Interviewer: The target is a PsbP C-terminal domain-containing protein from Deinococcus: MKTLHGWTVAAALTLASTALGATFTDKANGFSVTPPAGWNRGNVQGVAVIYGSPTKVDGFTPNVNVAVETLPGTISLTEYGRAGDVQFVKAIPGAKKVSSVRSTLGGYPAISQVYTGTVQGHALYFTQTFAVVGKRAYVLTGTTTPARASMLAPQMAAFVKSFRVLR

The starting binder is a nanobody, numbered sequentially along its chain: QVQLQESGGGLVQPGGSLRLSCAASGRISSDYASSWFRQAPGKEREFVATASDSGDKRFYADSVQGRFTVSRDNAKNTVYLQMNSLKPEDTAVYYCAIFTLRSPGVMRMYWGQGTQVTVSS

A model of the two together, with the target as the first chain:
């Protein structure tokens, strides 16, 4: 029942060593993004794309991902952020919102937030940047341990900077 | 993928009751929270109630505390909102939302399309 799905990546061995950071394009969801160099693309239900670090930290695989949500009705960026805060704080044991600042994502107004909390036995650090674009929310999430947060920060910043909304 | 369908909305007089249902289809892990939000005309969408994945922890907005009860039937993948002592200010479109935790760091919110609740004499 409570199965923790690890990364199952059948990546070609020789190609992974080049650290390509190849841009990913999702025409159906209308975005492109470029992963950190050397990270491996995974296949996880619920996100449009996910990239995992080649190295684990305390049994956890640091990752960055893009989720795309279809929004009912009209919801502002601020309202969307409040909804996510309620869900995160109520759902995650020991959840703590560390920061929230206004930012940009793909040229759109965005909010960038940091949370900590315990998920499936891991004490984790989450950094998110999200924007509401028409009837979609684009949510970029980077996850690692608190001790490794400073290593993730520049990788997440580059990931966010690479994000584009496609016409 | 998870799809959500709200039902049970309608027109009711002040002081009346309604029970909203949110049926989830598709595969759902036990690592999620289920919430109700509402949006009145011309206003921002606001939180109403949340039930944890086990259903033993429930949280309410101050404006509905003591009048609304959220509950879950995990066997039916359904979340309920019992609304008692309804007031005109409860008039809104009510949205079900499910927060999932597929893997650490893979967090997703799913939204239903909403159901209208109108409280008027």
């Amino acid at each position: 029942m409570k199965t923790l799905h690890g990364w199952t990546v059948a990546a070609a061995l020789t190609l992974a060593s080049t650290a390509l950071g190849a841009t990913f394009t999702d025409k159906a969801n209308g975005f492109s993004v470029t992963p950190p160099a050397g990270w491996n693309r995974g296949n996880v239900q619920g996100v449009a794309v996910i990239y995992g670090s080649p190295t684990k930290v305390d049994g956890f695989t640091p990752n960055v991902n893009v989720a795309v949500e279809t929004l009912p009705g009209t919801i502002s960026l601020t309202e969307y952020g409040r909804a996510g805060d309620v869900q995160f704080v109520k759902a995650i044991p020991g959840a703590k919102k560390v920061s929230s600042v206004r930012s940009t994502l793909g040229g759109y107004p965005a909010i960038s937030q940091v949370y900590t909390g315990t998920v499936q036995g891991h004490a984790l650090y989450f950094t998110q940047t999200f924007a509401v674009v028409g009837k979609r929310a684009y949510v970029l999430t980077g996850t690692t341990t608190p001790a490794r947060a400073s290593m993730l920060a520049p990788q997440m910043a580059a990931f966010v900077k690479s994000f584009r909304v496609l016409r | 993928q998870v799809q959500l369908q709200e039902s049970g909305g309608g027109l009711v007089q002040p002081g009346g009751s309604l029970r909203l249902s949110c049926a989830a289809s598709g595969r759902i892990s036990s690592d999620y929270a289920s919430s109700w939000f509402r949006q009145a005309p011309g206003k921002e969408r606001e939180f109403v109630a949340t039930a944890s994945d086990s259903g033993d922890k429930r949280f309410y907005a101050d404006s509905v505390q003591g009048r609304f009860t959220v509950s879950r039937d995990n066997a039916k993948n359904t979340v309920y909102l019992q609304m008692n002592s309804l007031k005109p200010e409860d008039t809104a479109v009510y949205y079900c939302a499910i927060f999932t935790l597929r893997s650490p760091g893979v967090m997703r919110m799913y939204w239903g399309q909403g159901t209208q609740v109108t409280v008027s004499s």

Designer: Every structure and outcome here is a model's prediction, not a measurement.

Interviewer: The first round makes binder mutations L101→F and R108→S in the CDR3 loop. L101 rests on target I92; R108 touches target E69 and hydrogen-bonds to the target backbone at G46 and V68. Good or bad for binding?

Designer: Very bad, by prediction. No reliable bound arrangement emerges. Losing the arginine's hydrogen bonds may matter, but the mutations can't be judged separately.

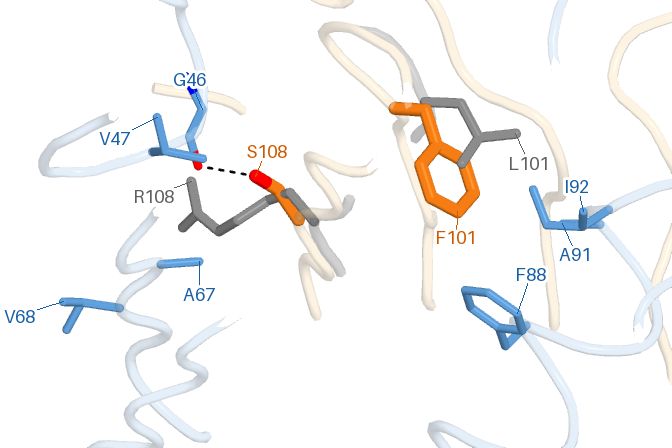
L101→F and R108→S, with old side chains gray, new ones orange, and target residues, including G46, V68 and I92, blue. Only one of the repeated predictions is pictured each time, with dashes for its possible hydrogen bonds; the text goes by what most predictions agree on, which may be fewer bonds.

Interviewer: Next come A33→G in CDR1, with P104→A and G105→M in CDR3. A33 grazes target Q87 and A91, and P104 lies against target F60, V119 and Q120. The backbones of P104 and G105 hydrogen-bond to target N63 and N65, respectively. Is this a stronger binder?

Designer: No, it's predicted to be much weaker, with no dependable placement to show why.

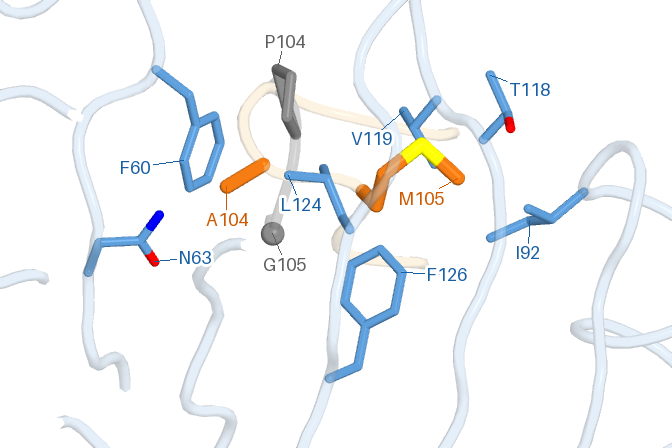
P104→A and G105→M, overlaid on the parent's pose, near target F60, N63 and V119.

Interviewer: Now S35→V in CDR1, with R102→K and M109→L in CDR3. S35 hydrogen-bonds to target Q87, and R102 skims target Q45 and Q120. M109 touches target Y80, G84 and Q87, its backbone bonding to E69. Harmful or helpful?

Designer: Very harmful in the model, leaving the binder's position uncertain. Valine lacks serine's hydroxyl for Q87, which is one possible cause.

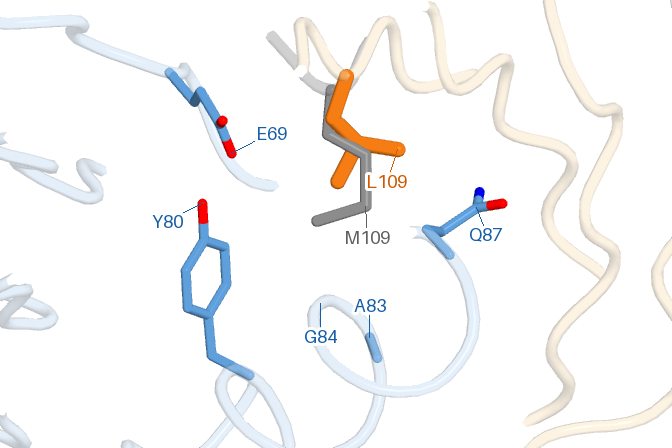
M109→L, overlaid on the parent's pose, near target E69, Y80 and Q87.

Interviewer: Tell me if G105→N alone, at the glycine bonded to target N65, compromises binding.

Designer: Yes, predicted binding suffers badly, and no convincing complex forms. Asparagine may be too large here, or may resist a backbone shape that glycine allows.

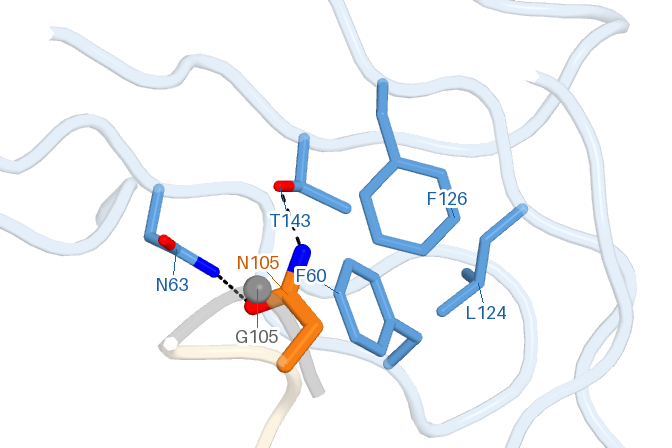
G105→N beside target F60, N63, L124 and F126.

Interviewer: Are A97→F, L101→M and G105→V, all in CDR3, bad news? A97 brushes target Q87, while L101 and G105 meet target I92 and N65.

Designer: Yes, very bad news for predicted binding, with no settled complex. Crowding at 105 is plausible, though not isolated.

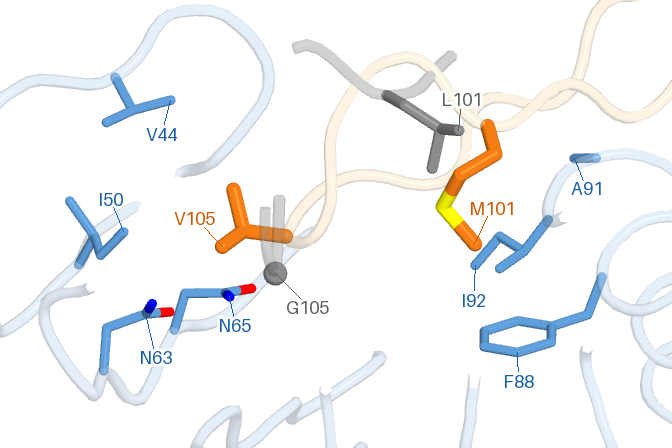
G105→V and L101→M near target N63, N65 and I92.

Interviewer: S35 hydrogen-bonds to target Q87, which CDR3's I98 only grazes. Good or bad: S35→D with I98→S?

Designer: Very bad, says the model, which can't place the binder reliably. Aspartate might bury a charge, or losing isoleucine might unsettle the loop's base.

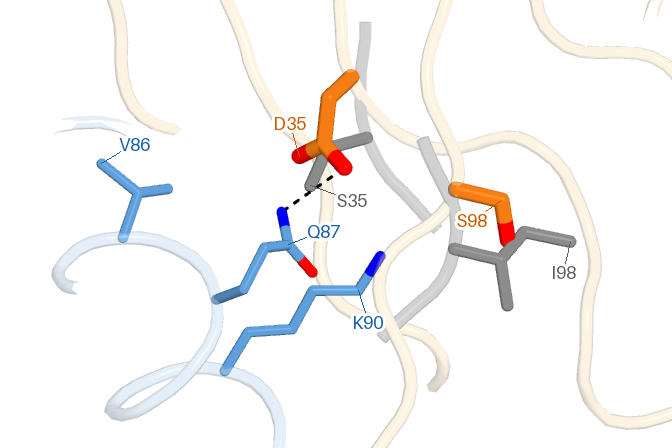
S35→D and I98→S near target V86, Q87 and K90.

Interviewer: Do F99→I, L101→A and R108→K make a stronger binder? CDR3's F99 lies against target Q87, F88 and A91; L101 meets target I92, and R108 target G46, V68 and E69.

Designer: No, a far weaker one is expected, without a clear binding mode. Smaller hydrophobic side chains and lysine's shorter reach could each contribute.

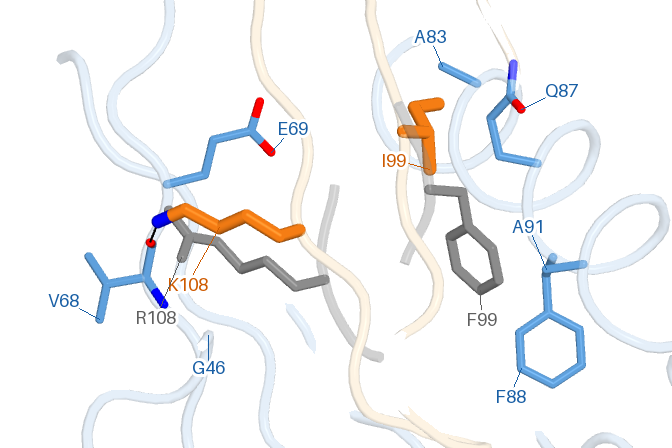
R108→K and F99→I near target G46, V68, Q87 and F88.

Interviewer: CDR3's M107 nestles against target F88 and F126. Is M107→W harmful or helpful?

Designer: Severely harmful, by prediction, with no trustworthy complex. A rigid indole probably can't fit where flexible methionine does.

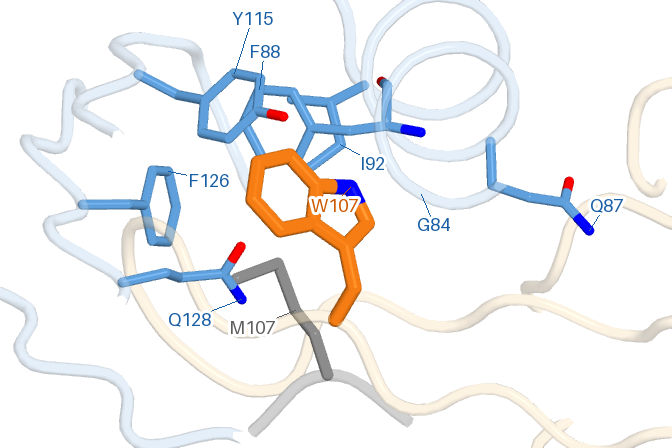
M107→W, overlaid on the parent's pose, near target F88 and F126.

Interviewer: The parent is still the starting design. Tell me if M109→R, at the methionine touching target E69, Y80, G84 and Q87, compromises binding.

Designer: It doesn't; predicted binding strengthens, and this becomes the parent. Arginine keeps the backbone bond to target E69, adds a salt bridge to it, and hydrogen-bonds to Y80 and Q87. Neighbouring binder R108 loses its hold on target G46 and E69. Arginine likely wins by matching polar groups that methionine merely covers.

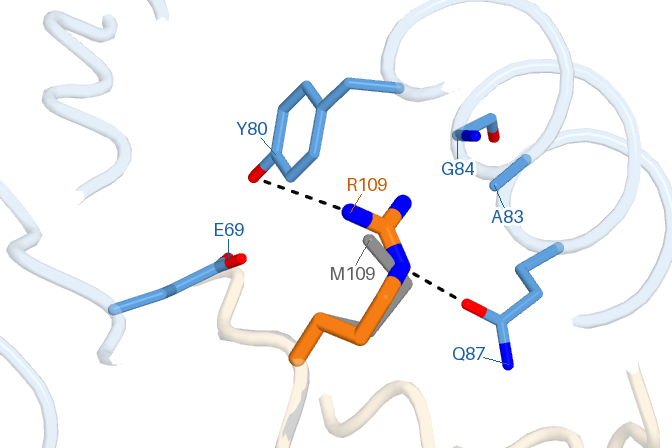
M109→R among target E69, Y80 and Q87.

Interviewer: Are F99→I, G105→S and R109→G bad news? They change the ring beside target F88, the glycine at target N65, and that arginine.

Designer: Yes, predicted binding falls sharply and the placement is unresolved. Glycine can't supply the salt bridge, though the other mutations may share the blame.

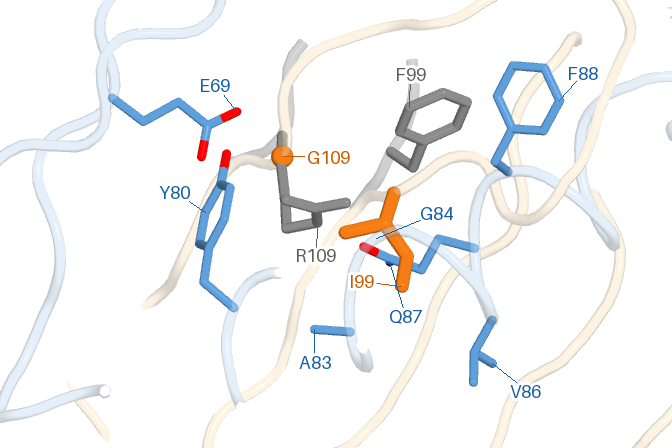
R109→G and F99→I, overlaid on the parent's pose, near target E69, Y80 and F88.

Interviewer: Good or bad: L101→I with P104→G? In this parent, L101 touches target I92 and V119; P104 touches target F60, Q120 and L124 and bonds to N63.

Designer: Good, by prediction, and both carry forward. Isoleucine keeps leucine's partners; glycine keeps the backbone bond but sheds proline's packing. Binder R108 regains its bond to target G46 and binder W111 bonds to target E69, while the backbone bonds from G105 and R109 disappear. A more flexible loop may be settling differently.

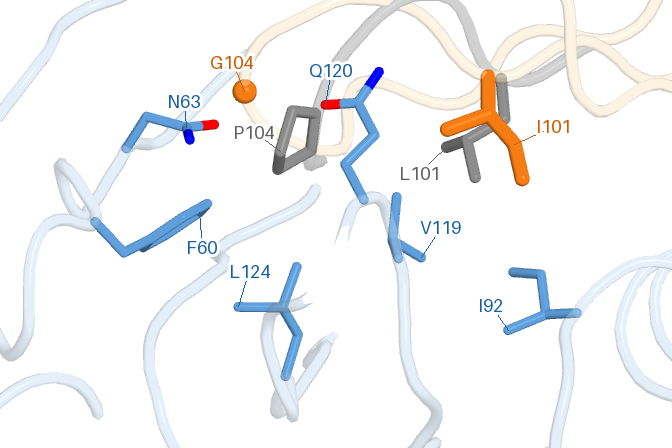
P104→G and L101→I near target F60, N63, I92 and V119.

Interviewer: CDR1's D31 hardly reaches target Q120. Is the D31→G variant stronger?

Designer: No, it's predicted to bind about as well, so the parent stays. Glycine makes no lasting contact, though binder I101 picks up target F126. The aspartate seems dispensable.

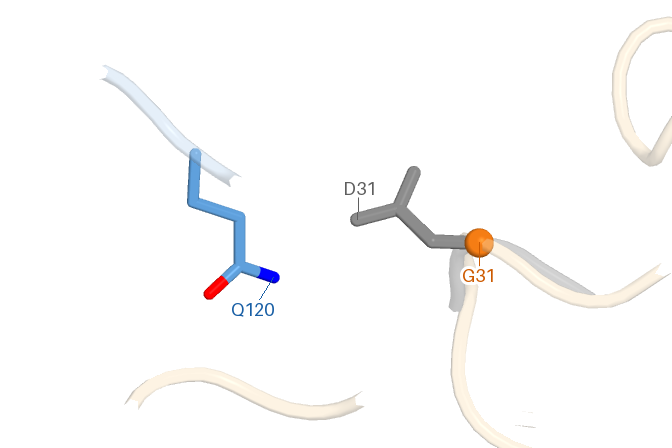
D31→G near target Q120.

Interviewer: CDR2's S52 skims target K90 and A91. Is S52→Y harmful or helpful?

Designer: Neither; it's roughly neutral in the model and isn't kept. Tyrosine rests against both residues, but that extra contact apparently adds little.

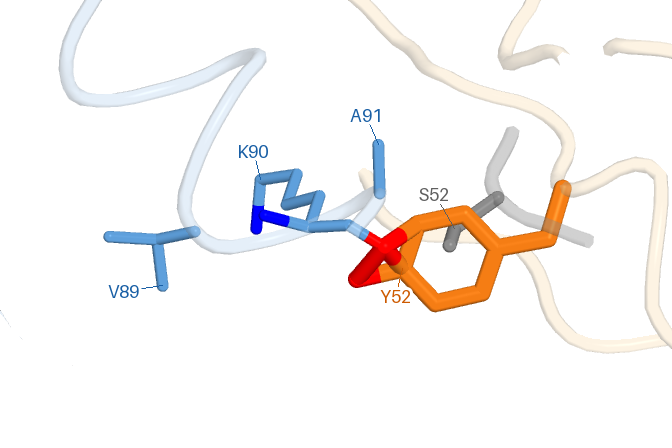
S52→Y beside target V89, K90 and A91.

Interviewer: Tell me if S54→N and F59→L in CDR2, plus R109→S, compromise binding. S54 brushes target A91 and P93, F59 leans on target K90, and R109 engages target E69, Y80 and Q87.

Designer: Yes, heavily, by prediction, with no credible arrangement. Serine is probably too short to replace arginine's network, although it isn't tested alone.

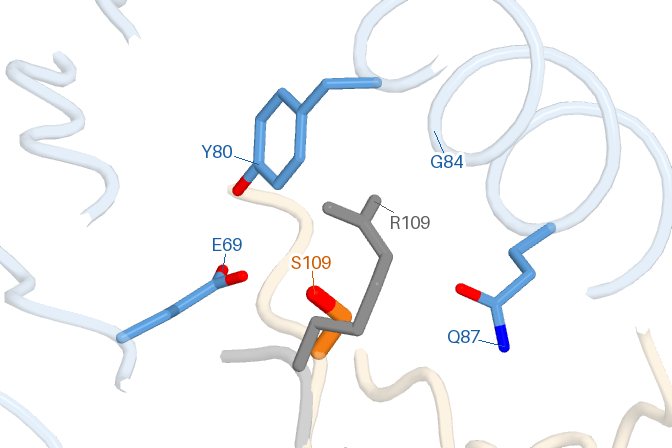
R109→S, overlaid on the parent's pose, near target E69, Y80 and Q87.

Interviewer: G105 now sits loosely by target F60, V119, L124 and F126. Is G105→L bad news?

Designer: Yes, computed binding is far worse. Leucine's backbone bonds to target N65, but binder G104 and Q39 lose their bonds to target N63 and T74. Even among hydrophobic neighbours, its bulk seems to displace the binder.

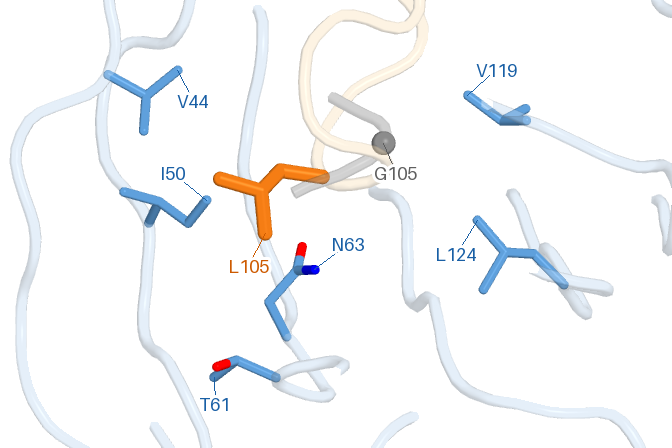
G105→L near target N63, V119 and L124.

Interviewer: Good or bad: F99→L, R102→L and G105→A? F99 covers target Q87, F88, A91 and I92; R102 lies on target V44 and Q45; G105 has those same light contacts.

Designer: Good, the model says, and this becomes the parent. A105 fits against target F60 and V119, L102 against target V44 and G46, and both backbones hydrogen-bond to target Q120. L99 retains only target Q87, which gains a bond from binder A97's backbone. Binder I101 shifts from target I92 to Q120. Alanine may fill a space too tight for larger residues, but no single mutation can take the credit.

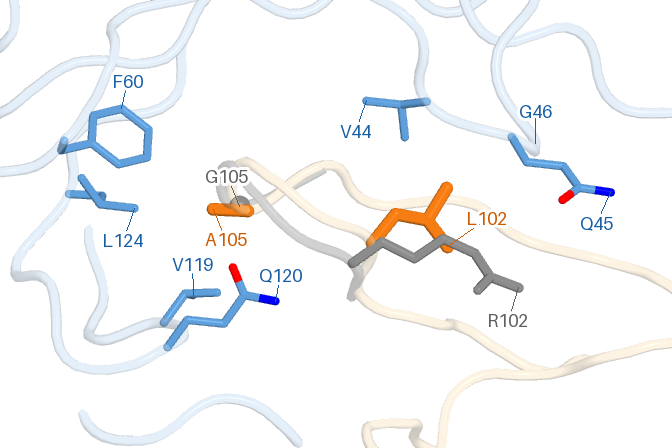
R102→L and G105→A near target V44, F60, V119 and Q120.

Interviewer: Do F59→I, G104→E and R109→L give a stronger binder? F59 touches target K90, G104 bonds to target N63, and R109 holds target E69, Y80 and Q87.

Designer: No, it's predicted to be weaker. I59 and E104 preserve those contacts, but L109 scarcely reaches arginine's partners, so the lost polar network is the likeliest cause.

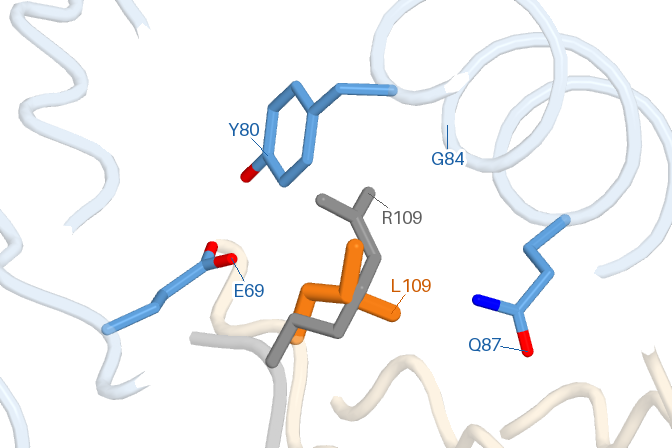
R109→L near target E69, Y80 and Q87.

Interviewer: Which design is best overall?

Designer: The parent carrying F99→L, L101→I, R102→L, P104→G, G105→A and M109→R, predicted to bind far better than the start: QVQLQESGGGLVQPGGSLRLSCAASGRISSDYASSWFRQAPGKEREFVATASDSGDKRFYADSVQGRFTVSRDNAKNTVYLQMNSLKPEDTAVYYCAILTILSGAVMRRYWGQGTQVTVSS

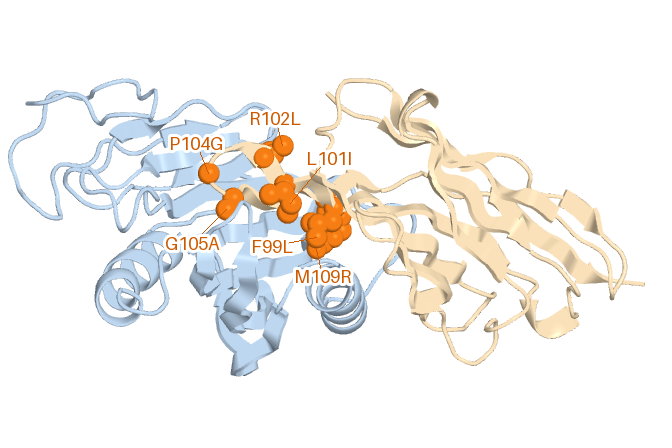
The final complex, with the target pale blue, the binder pale orange, and side chains that differ from the start as orange spheres.

Interviewer: What does this target want from a binder?

Designer: The predictions favor an interface led by CDR3. The clearest preferences are arginine at binder 109, facing target E69, Y80 and Q87; methionine over tryptophan at 107, against target F88 and F126; and glycine or alanine at 105. Aliphatic residues at binder 99, 101 and 102 and glycine at 104 are supported only in combination.

They also favor keeping binder S35 and R108 for hydrogen bonding, though neither is changed alone. Binder framework residues F37, E44, R45, F47, Y95 and W111 contact the target between L71 and V86, with alternatives untested. Changes at binder 31 and 52 offer little. The things to avoid are a side chain larger than alanine at 105, extra bulk at 107, and giving up the arginine at 109.